# Shaping a minibinder for a COQ10 START domain protein

Our target is a coenzyme Q-binding protein COQ10 START domain-containing protein, or one domain of it: MKIYTLHKKQKLPITVKQAWDFLSDPKNLKTITPDYMGFHILSGADRPMFAGQIIQYIVTPVLGIKTKWVTEITHVIDNHYFVDEQRFGPYALWHHKHFIKEIDGGIEMEDIIDYKVPFGFLGQLVHPILIRPKLEEIFNYRTKKLEALFGTY

Our starting minibinder has 67 residues: MSIAEKIIEEAEDFENKSVEEVVKVFKELGVTKDNVEEVKEELKEYVEKGNNKALILVLGLEYLSKQ

Predicted complex (target, then binder):
């Protein structure tokens, strides 16, 4: 069983409240997701974030193939922390922790994604070629977009 | 059953198989260079109908068919 981790940190020159209000609203995910992902919320985004929230959406991550995700928000600490977990989707495991921490002159956001690709060694074979590079590309886009929206720290 | 359906059924055991063993299963189920694109399209339909893990089967065939 191979569990991969993607770990990203980013500083932004904004308040905790600004960061939380933006990041905790699923409708803002489209803004920081590359257009080719075809991000489209089907349901569950019409309420403020809460533990137990179910969000359904469509993404097209690779090869033009539409995939439906069902995400549960499992933990919420307002202005600090939330976790989204896949309930249905292409991964065998997807667990994404989001942290926001006040620092001098702004905030530091931290993303920790623990994930598993299904089907054993077949999944491990395609991971470094077709999966990890796409995840890195998505987070590079997110980093640049957040700096464009909020400035550089 | 179609080749795609057979692959999905056999994929339950892929956690325990090497890549070489998985390639052998694909060949035994009838995947060839001539039909692999059709098999990928059939698997893609399963993904779009909600068998999301089949995405990895599509990606696996995509990579392996180009070797």
């Amino acid at each position: 069983m191979k569990i991969y981790t993607l770990h990203k940190k980013q500083k932004l020159p904004i308040t905790v409240k600004q960061a939380w209000d933006f990041l905790s609203d699923p409708k803002n995910l489209k803004t920081i997701t590359p257009d080719y992902m075809g991000f489209h919320i089907l349901s569950g985004a019409d309420r403020p974030m809460f533990a137990g929230q179910i969000i359904q959406y469509i993404v097209t991550p690779v090869l033009g193939i539409k995939t439906k995700w069902v995400t549960e928000i499992t933990h919420v600490i307002d202005n600090h922390y939330f976790v989204d977990e896949q309930r249905f989707g292409p991964y065998a495991l997807w667990h994404h922790k989001h942290f926001i921490k006040e620092i001098d002159g702004g905030i530091e956001m931290e993303d920790i994604i623990d994930y598993k690709v299904p089907f054993g060694f077949l999944g491990q074979l395609v991971h470094p070629i077709l999966i990890r590079p796409k995840l890195e590309e998505i987070f590079n886009y997110r980093t640049k977009k957040l700096e464009a929206l909020f400035g550089t720290y | 059953m179609s080749i795609a359906e057979k692959i999905i059924e056999e994929a339950e055991d892929f956690e325990n198989k090497s890549v070489e063993e998985v390639v052998k299963v694909f060949k035994e189920l009838g995947v060839t260079k001539d039909n692999v694109e059709e098999v990928k399209e059939e698997l893609k339909e399963y993904v779009e109908k909600g068998n999301n893990k089949a995405l990895i089967l599509v990606l696996g065939l995509e990579y392996l068919s180009k070797q």

The site is largely hydrophobic. The target offers a stretch from Val62 to Lys68, a loop around Pro90, and another around Phe119 that leads into a helical region from Phe121 to Ile131. The binder lays its fourth helix across this surface, with its other helices at the flanks. Binder Glu15 adds a salt bridge to target Lys116 and a hydrogen bond to the backbone of Gly120.

Every structure here is predicted, and every binding outcome is computed from those models rather than measured. We compare each variant with the template, meaning the best design so far.

## Ala11Leu + Val58Leu

Ala11Leu + Val58Leu is predicted to weaken binding greatly. In the template, binder Ala11 on the first helix meets target Phe119, and Val58 on the fourth meets target Ile65. Leucine may be too large for either space, but the variant cannot be placed reliably, so crowding remains a guess.

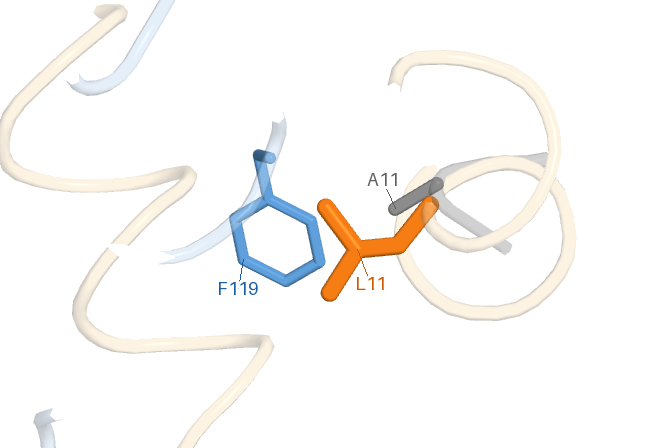
Ala11Leu is overlaid on the template's pose beside target Phe119, with the old side chain gray, the new one orange and the target blue. Dashes in these pictures mark polar contacts in a single prediction; some don't hold up in repeat predictions, and the text doesn't count them.

## Phe26Tyr + Leu57Lys

For Phe26Tyr + Leu57Lys, the prediction is much weaker binding. Binder Phe26, on the second helix, only grazes target Leu122, while Leu57 on the fourth rests against target Phe119. The variant has no dependable pose, though putting a charge into that oily contact is a plausible cost.

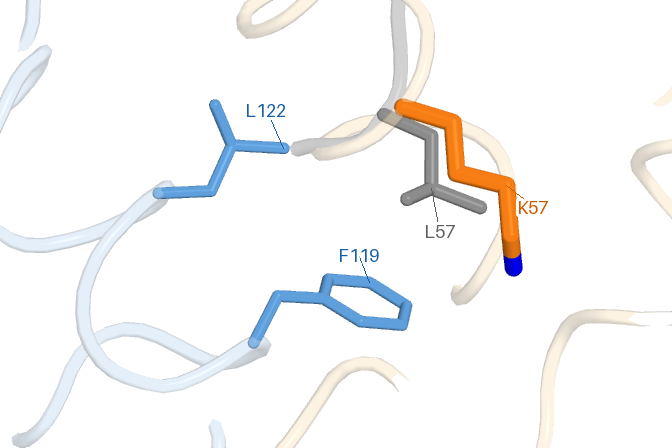
Leu57Lys is shown with target Phe119 and Leu122.

## Glu48Lys + Leu55Ile

Glu48Lys + Leu55Ile is predicted to weaken binding. Position 48, on the binder's third helix, nearly loses contact with target Lys66, perhaps because like charges repel. At binder position 55, isoleucine keeps target Val62 and Ile65 but misses Pro90, which leucine reaches. We keep the starting template.

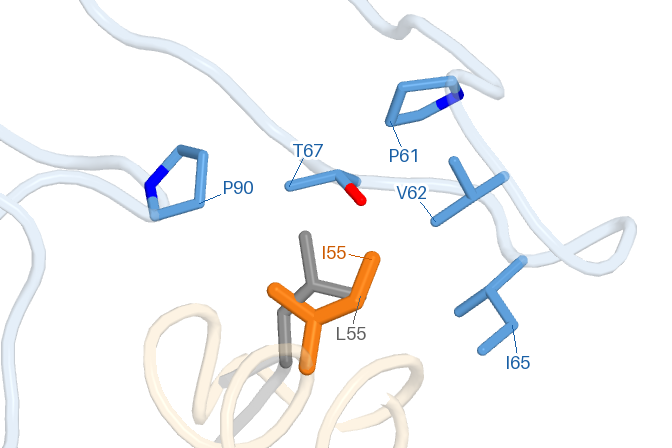
Leu55Ile appears among target Val62, Ile65 and Pro90.

## Ile56Phe + Tyr63Met

Ile56Phe + Tyr63Met is predicted to strengthen binding, and it becomes the template. Both positions lie on the binder's fourth helix. Ile56 touches target Val117, Pro118 and Phe119; phenylalanine keeps these and extends to Pro90, Tyr91, Val126 and Ile131, apparently filling a hydrophobic hollow. Flexible Met63 retains tyrosine's contacts with target Leu125 and Ile129 and adds Val126 and Leu130. Either substitution could contribute.

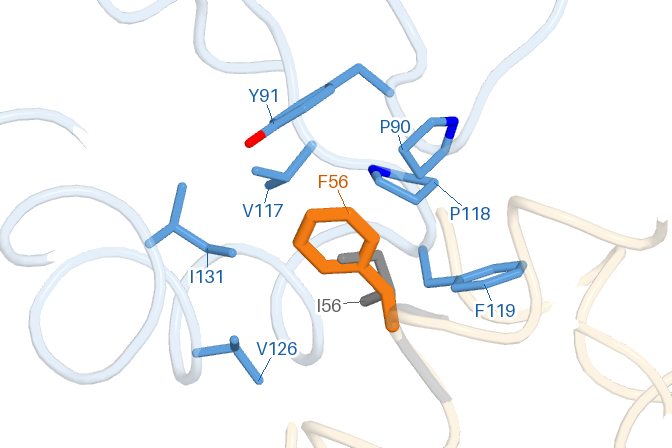
Ile56Phe is shown amid target Pro90, Tyr91, Val117, Pro118, Phe119, Val126 and Ile131.

## Asn52Leu + Lys53Val

With Asn52Leu + Lys53Val, binding is predicted to weaken sharply. Binder Asn52, early in the fourth helix, hydrogen-bonds to the backbone of target Lys68 and lies against Gly89 and Pro90. Leucine, whose side chain cannot make that bond, retains only Pro90. Next door, valine keeps target Phe119 but gives up Pro118. The whole binder also shifts, so the effects extend beyond these positions.

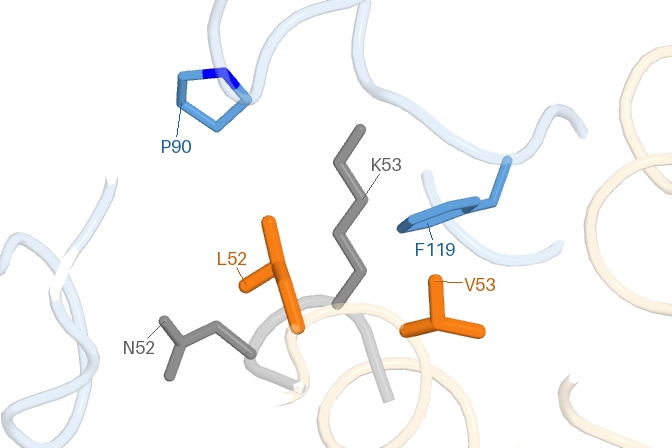
Asn52Leu + Lys53Val is shown near target Pro90 and Phe119, with the template overlaid on the new pose.

## Ala11Ser + Ala54Ser

Ala11Ser + Ala54Ser is predicted to strengthen binding, so we carry both forward. Each adds a small hydroxyl group. Binder Ser11 touches target Phe119 just as alanine does, and position 54 has no consistent target contact in either form. Binder Lys53 even loses target Pro118. The contacts do not explain this gain.

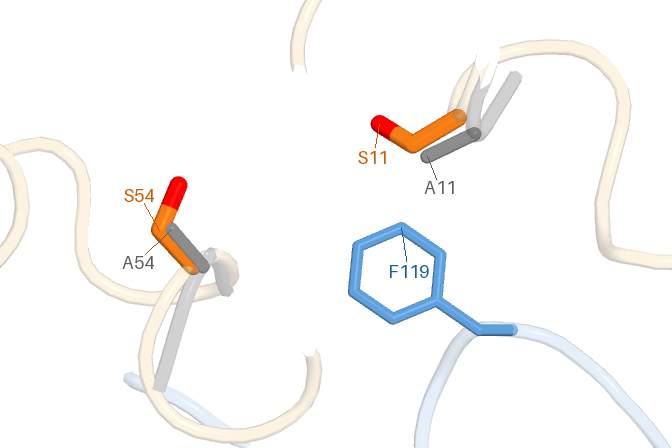
Ala11Ser + Ala54Ser appears with target Phe119.

## Lys53Phe + Leu57Lys

A large predicted weakening of binding follows Lys53Phe + Leu57Lys. Both original binder residues lean on target Phe119, and the variant yields no trustworthy arrangement. Leu57Lys has now appeared in two large setbacks, which casts suspicion on a charge there, although each time it has a companion.

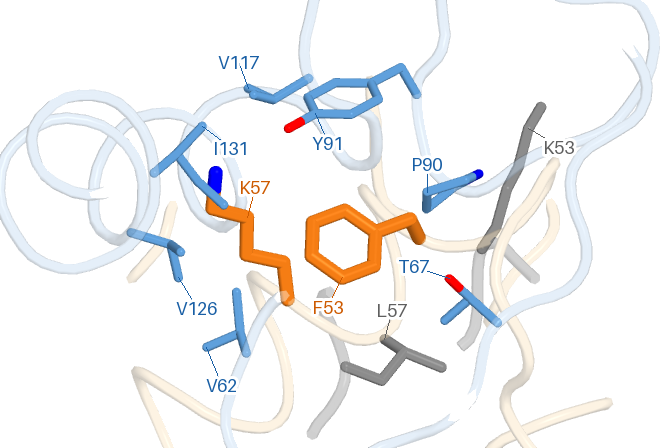
Lys53Phe + Leu57Lys is overlaid on the template's pose, with target residues including Pro90, Tyr91 and Val117.

## Glu48Asp + Phe56Val

Glu48Asp + Phe56Val is predicted to weaken binding. Both binder side chains shrink. Asp48 keeps its charge but only brushes target Lys66 and Lys68. Val56 holds target Val117, Pro118 and Phe119 while losing Pro90, Tyr91, Val126 and Ile131. Reach seems to matter at one or both positions.

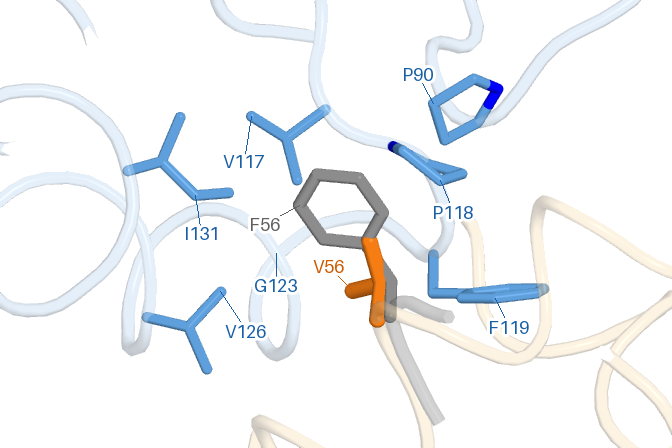
Phe56Val is shown with target residues including Pro90, Phe119, Val126 and Ile131.

## Asn52Gln + Phe56Met

Binding is predicted to weaken greatly with Asn52Gln + Phe56Met. Binder Gln52 preserves the bond to the target's Lys68 backbone and adds Thr67, while Met56 loses target Pro90 and Val126. Binder Glu15 also loses a backbone hydrogen bond to target Phe119. Methionine may fill the hollow less well than a rigid ring, but the contacts hardly explain so large a drop.

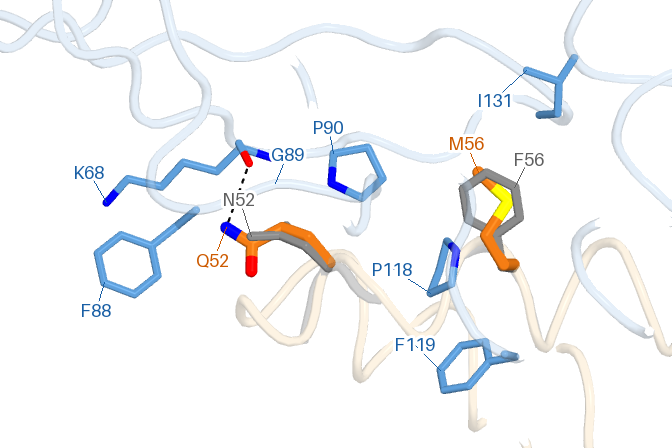
Asn52Gln + Phe56Met appears with target residues including Lys68, Pro90, Phe119 and Ile131.

## Val22Ile + Asn52Ser

Val22Ile + Asn52Ser is predicted to strengthen binding and gives us a new template. On the binder's second helix, Ile22 brings a slightly larger side chain to the same partner, target Leu122. Ser52 keeps the bond to the target's Lys68 backbone and the contacts with Gly89 and Pro90, and binder Lys53 regains target Pro118. Serine may fit this corner more easily, or isoleucine may sit more snugly; we cannot separate them.

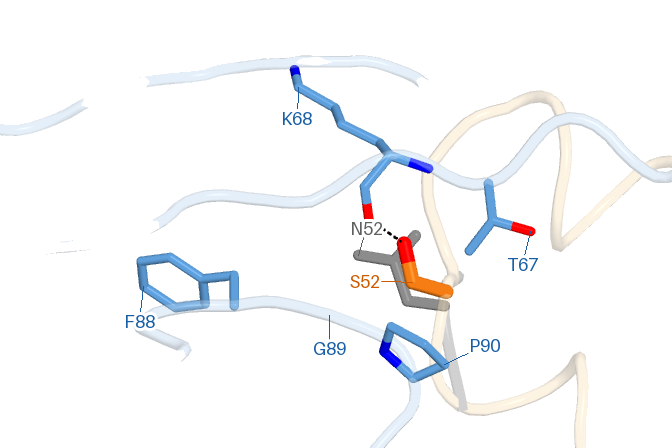
Asn52Ser is shown beside target Lys68, Gly89 and Pro90.

## Phe14Trp + Leu59Phe

Phe14Trp + Leu59Phe is predicted to weaken binding. On the binder's first helix, Trp14 still meets target Phe119 and Leu122. Phe59 keeps target Val62, Leu63, Val126 and Leu130 and adds Ile131. However, binder Glu15 loses its bond to target Gly120, and binder Met63 loses target Leu125. The extra bulk may be disturbing other contacts.

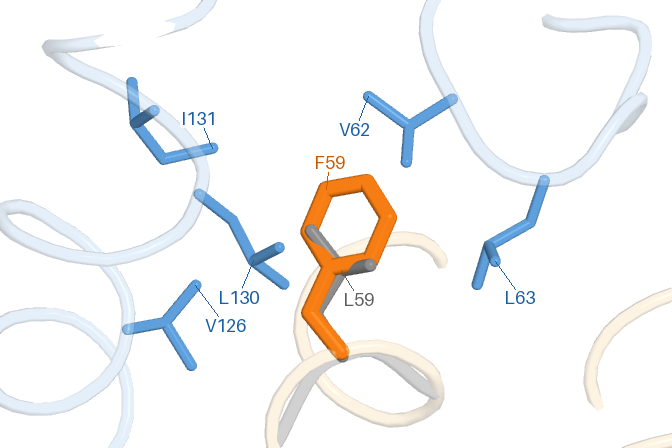
Leu59Phe appears among target Val62, Leu63, Val126, Leu130 and Ile131.

## Ser52Phe + Leu57His

For Ser52Phe + Leu57His, predicted binding weakens severely. Binder Phe52 spreads over target Thr67, Lys68, Gly89 and Pro90 but forfeits serine's hydrogen bond. His57 still meets target Phe119, with a more polar side chain than leucine. The binder's third helix also loses contacts with target Thr67 and Lys66, possibly displaced by the ring at 52.

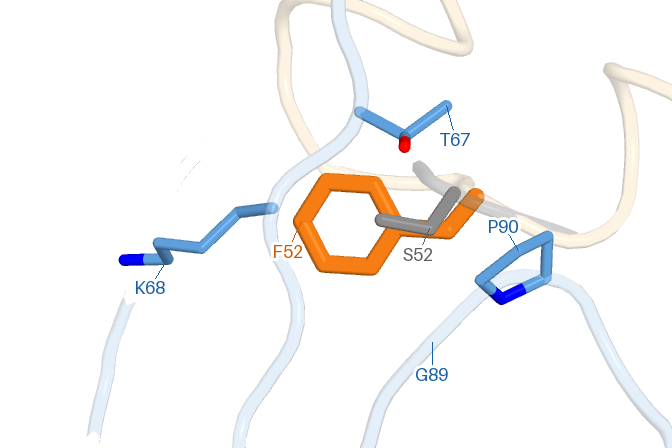
Ser52Phe is shown with target Thr67, Lys68, Gly89 and Pro90.

## Lys53Val + Leu57Val

Lys53Val + Leu57Val is predicted to weaken binding by a wide margin. In the template, both binder residues touch target Phe119, and Lys53 also reaches Pro118. The variant's placement is too uncertain to read. Valine is hydrophobic, but it may be too short here, and its branching near the backbone suits helices poorly.

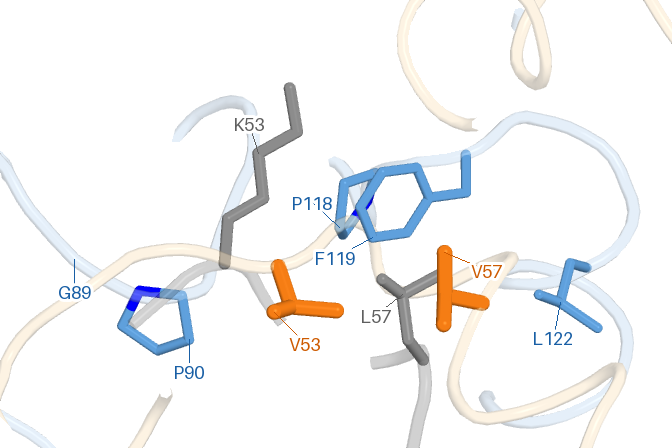
Lys53Val + Leu57Val is overlaid on the template's pose near target Pro90, Pro118, Phe119 and Leu122.

## Ser52Gly + Leu64Tyr

With Ser52Gly + Leu64Tyr, the prediction is weaker binding. Lacking a side chain, binder Gly52 loses the bond to target Lys68 and only skims Gly89 and Pro90. Near the binder's end, Tyr64 has no lasting target contact, whereas leucine touches target Leu125. Either loss could account for the result.

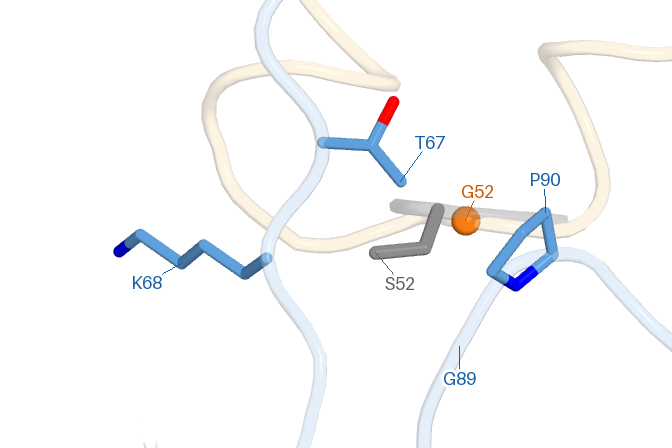
Ser52Gly appears beside target Thr67, Lys68, Gly89 and Pro90.

## Ser52Gln + Leu55Tyr

Ser52Gln + Leu55Tyr is predicted to weaken binding. Binder Gln52 keeps the backbone bond to target Lys68 and adds Thr67. Tyr55 adds target Pro61, Val62 and Thr67 to leucine's Ile65 and Pro90. Meanwhile, binder Lys53 and Met63 lose target Pro118 and Leu125, respectively. Larger residues may be gaining local contact at the expense of the overall fit.

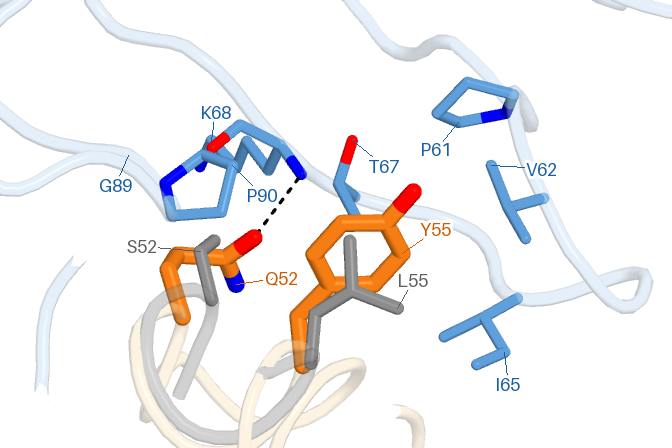
Ser52Gln + Leu55Tyr is shown with target residues including Pro61, Val62, Lys68 and Pro90.

## Lys40Ile + Met63Tyr

Lys40Ile + Met63Tyr is predicted to leave binding about the same, and the template stays. Position 40, on the binder's third helix, makes no regular target contact with either residue. Tyr63 keeps target Leu125 and Ile129 but loses Val126 and Leu130. That tolerance suggests Phe56 supplies most of the earlier gain from Ile56Phe + Tyr63Met.

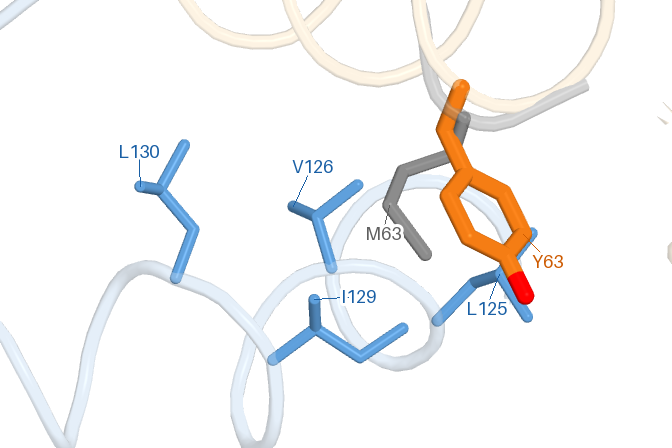
Met63Tyr appears with target Leu125, Val126, Ile129 and Leu130.

## Phe14Val + Met63Tyr

Binding is predicted to weaken with Phe14Val + Met63Tyr. Binder Tyr63 sheds the same contacts as in the previous variant, while Val14 keeps target Phe119 but no longer reaches Leu122. The comparison points to the missing ring at 14 as the likelier cause.

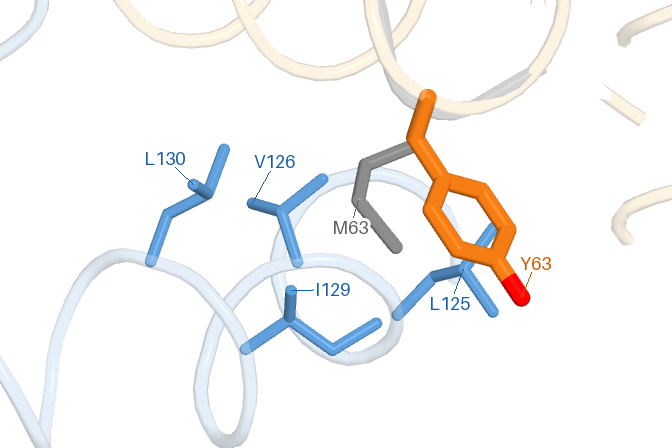
Met63Tyr is shown in this variant beside target Leu125, Val126, Ile129 and Leu130.

## What this target wants from a binder

The best design carries Ala11Ser + Val22Ile + Asn52Ser + Ala54Ser + Ile56Phe + Tyr63Met. Its interface is confidently modelled, and it is predicted to bind far more strongly than the starting design.

Here is its sequence: MSIAEKIIEESEDFENKSVEEIVKVFKELGVTKDNVEEVKEELKEYVEKGNSKSLFLVLGLEMLSKQ

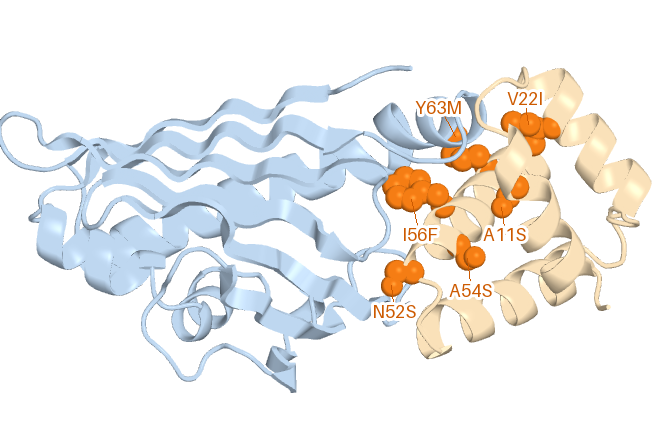
The final complex shows the target in pale blue, the binder in pale orange and the substituted side chains as orange spheres.

The predictions favor a binder whose fourth helix carries a closely fitted hydrophobic face. Phenylalanine at 56 spans the target's Pro90 loop, Phe119 loop and helical region. Leucines at 55, 57, 59 and 64 and valine at 58 extend that face, while 63 appears to accept methionine or tyrosine. Around target Phe119, the favored arrangement has a small residue at binder position 11, phenylalanine at 14 and lysine's long chain at 53, with Ile22 against nearby target Leu122.

At the edges, the predictions favor a compact hydrogen-bonding residue at 52, such as serine, facing the target's Lys68 backbone. They also favor retaining binder Glu48 beside target Lys66. Binder Glu15 pairs with target Lys116, though it is never varied.

They argue against charged, polar or shorter replacements for binder Leu57, valine at 53, smaller residues at 14 or 56, and either glycine or bulk at 52. Enlarging side chains that already fit, as at 55 and 59, also fares poorly despite added contacts. Because the substitutions come in pairs, each of these single-position preferences remains an inference.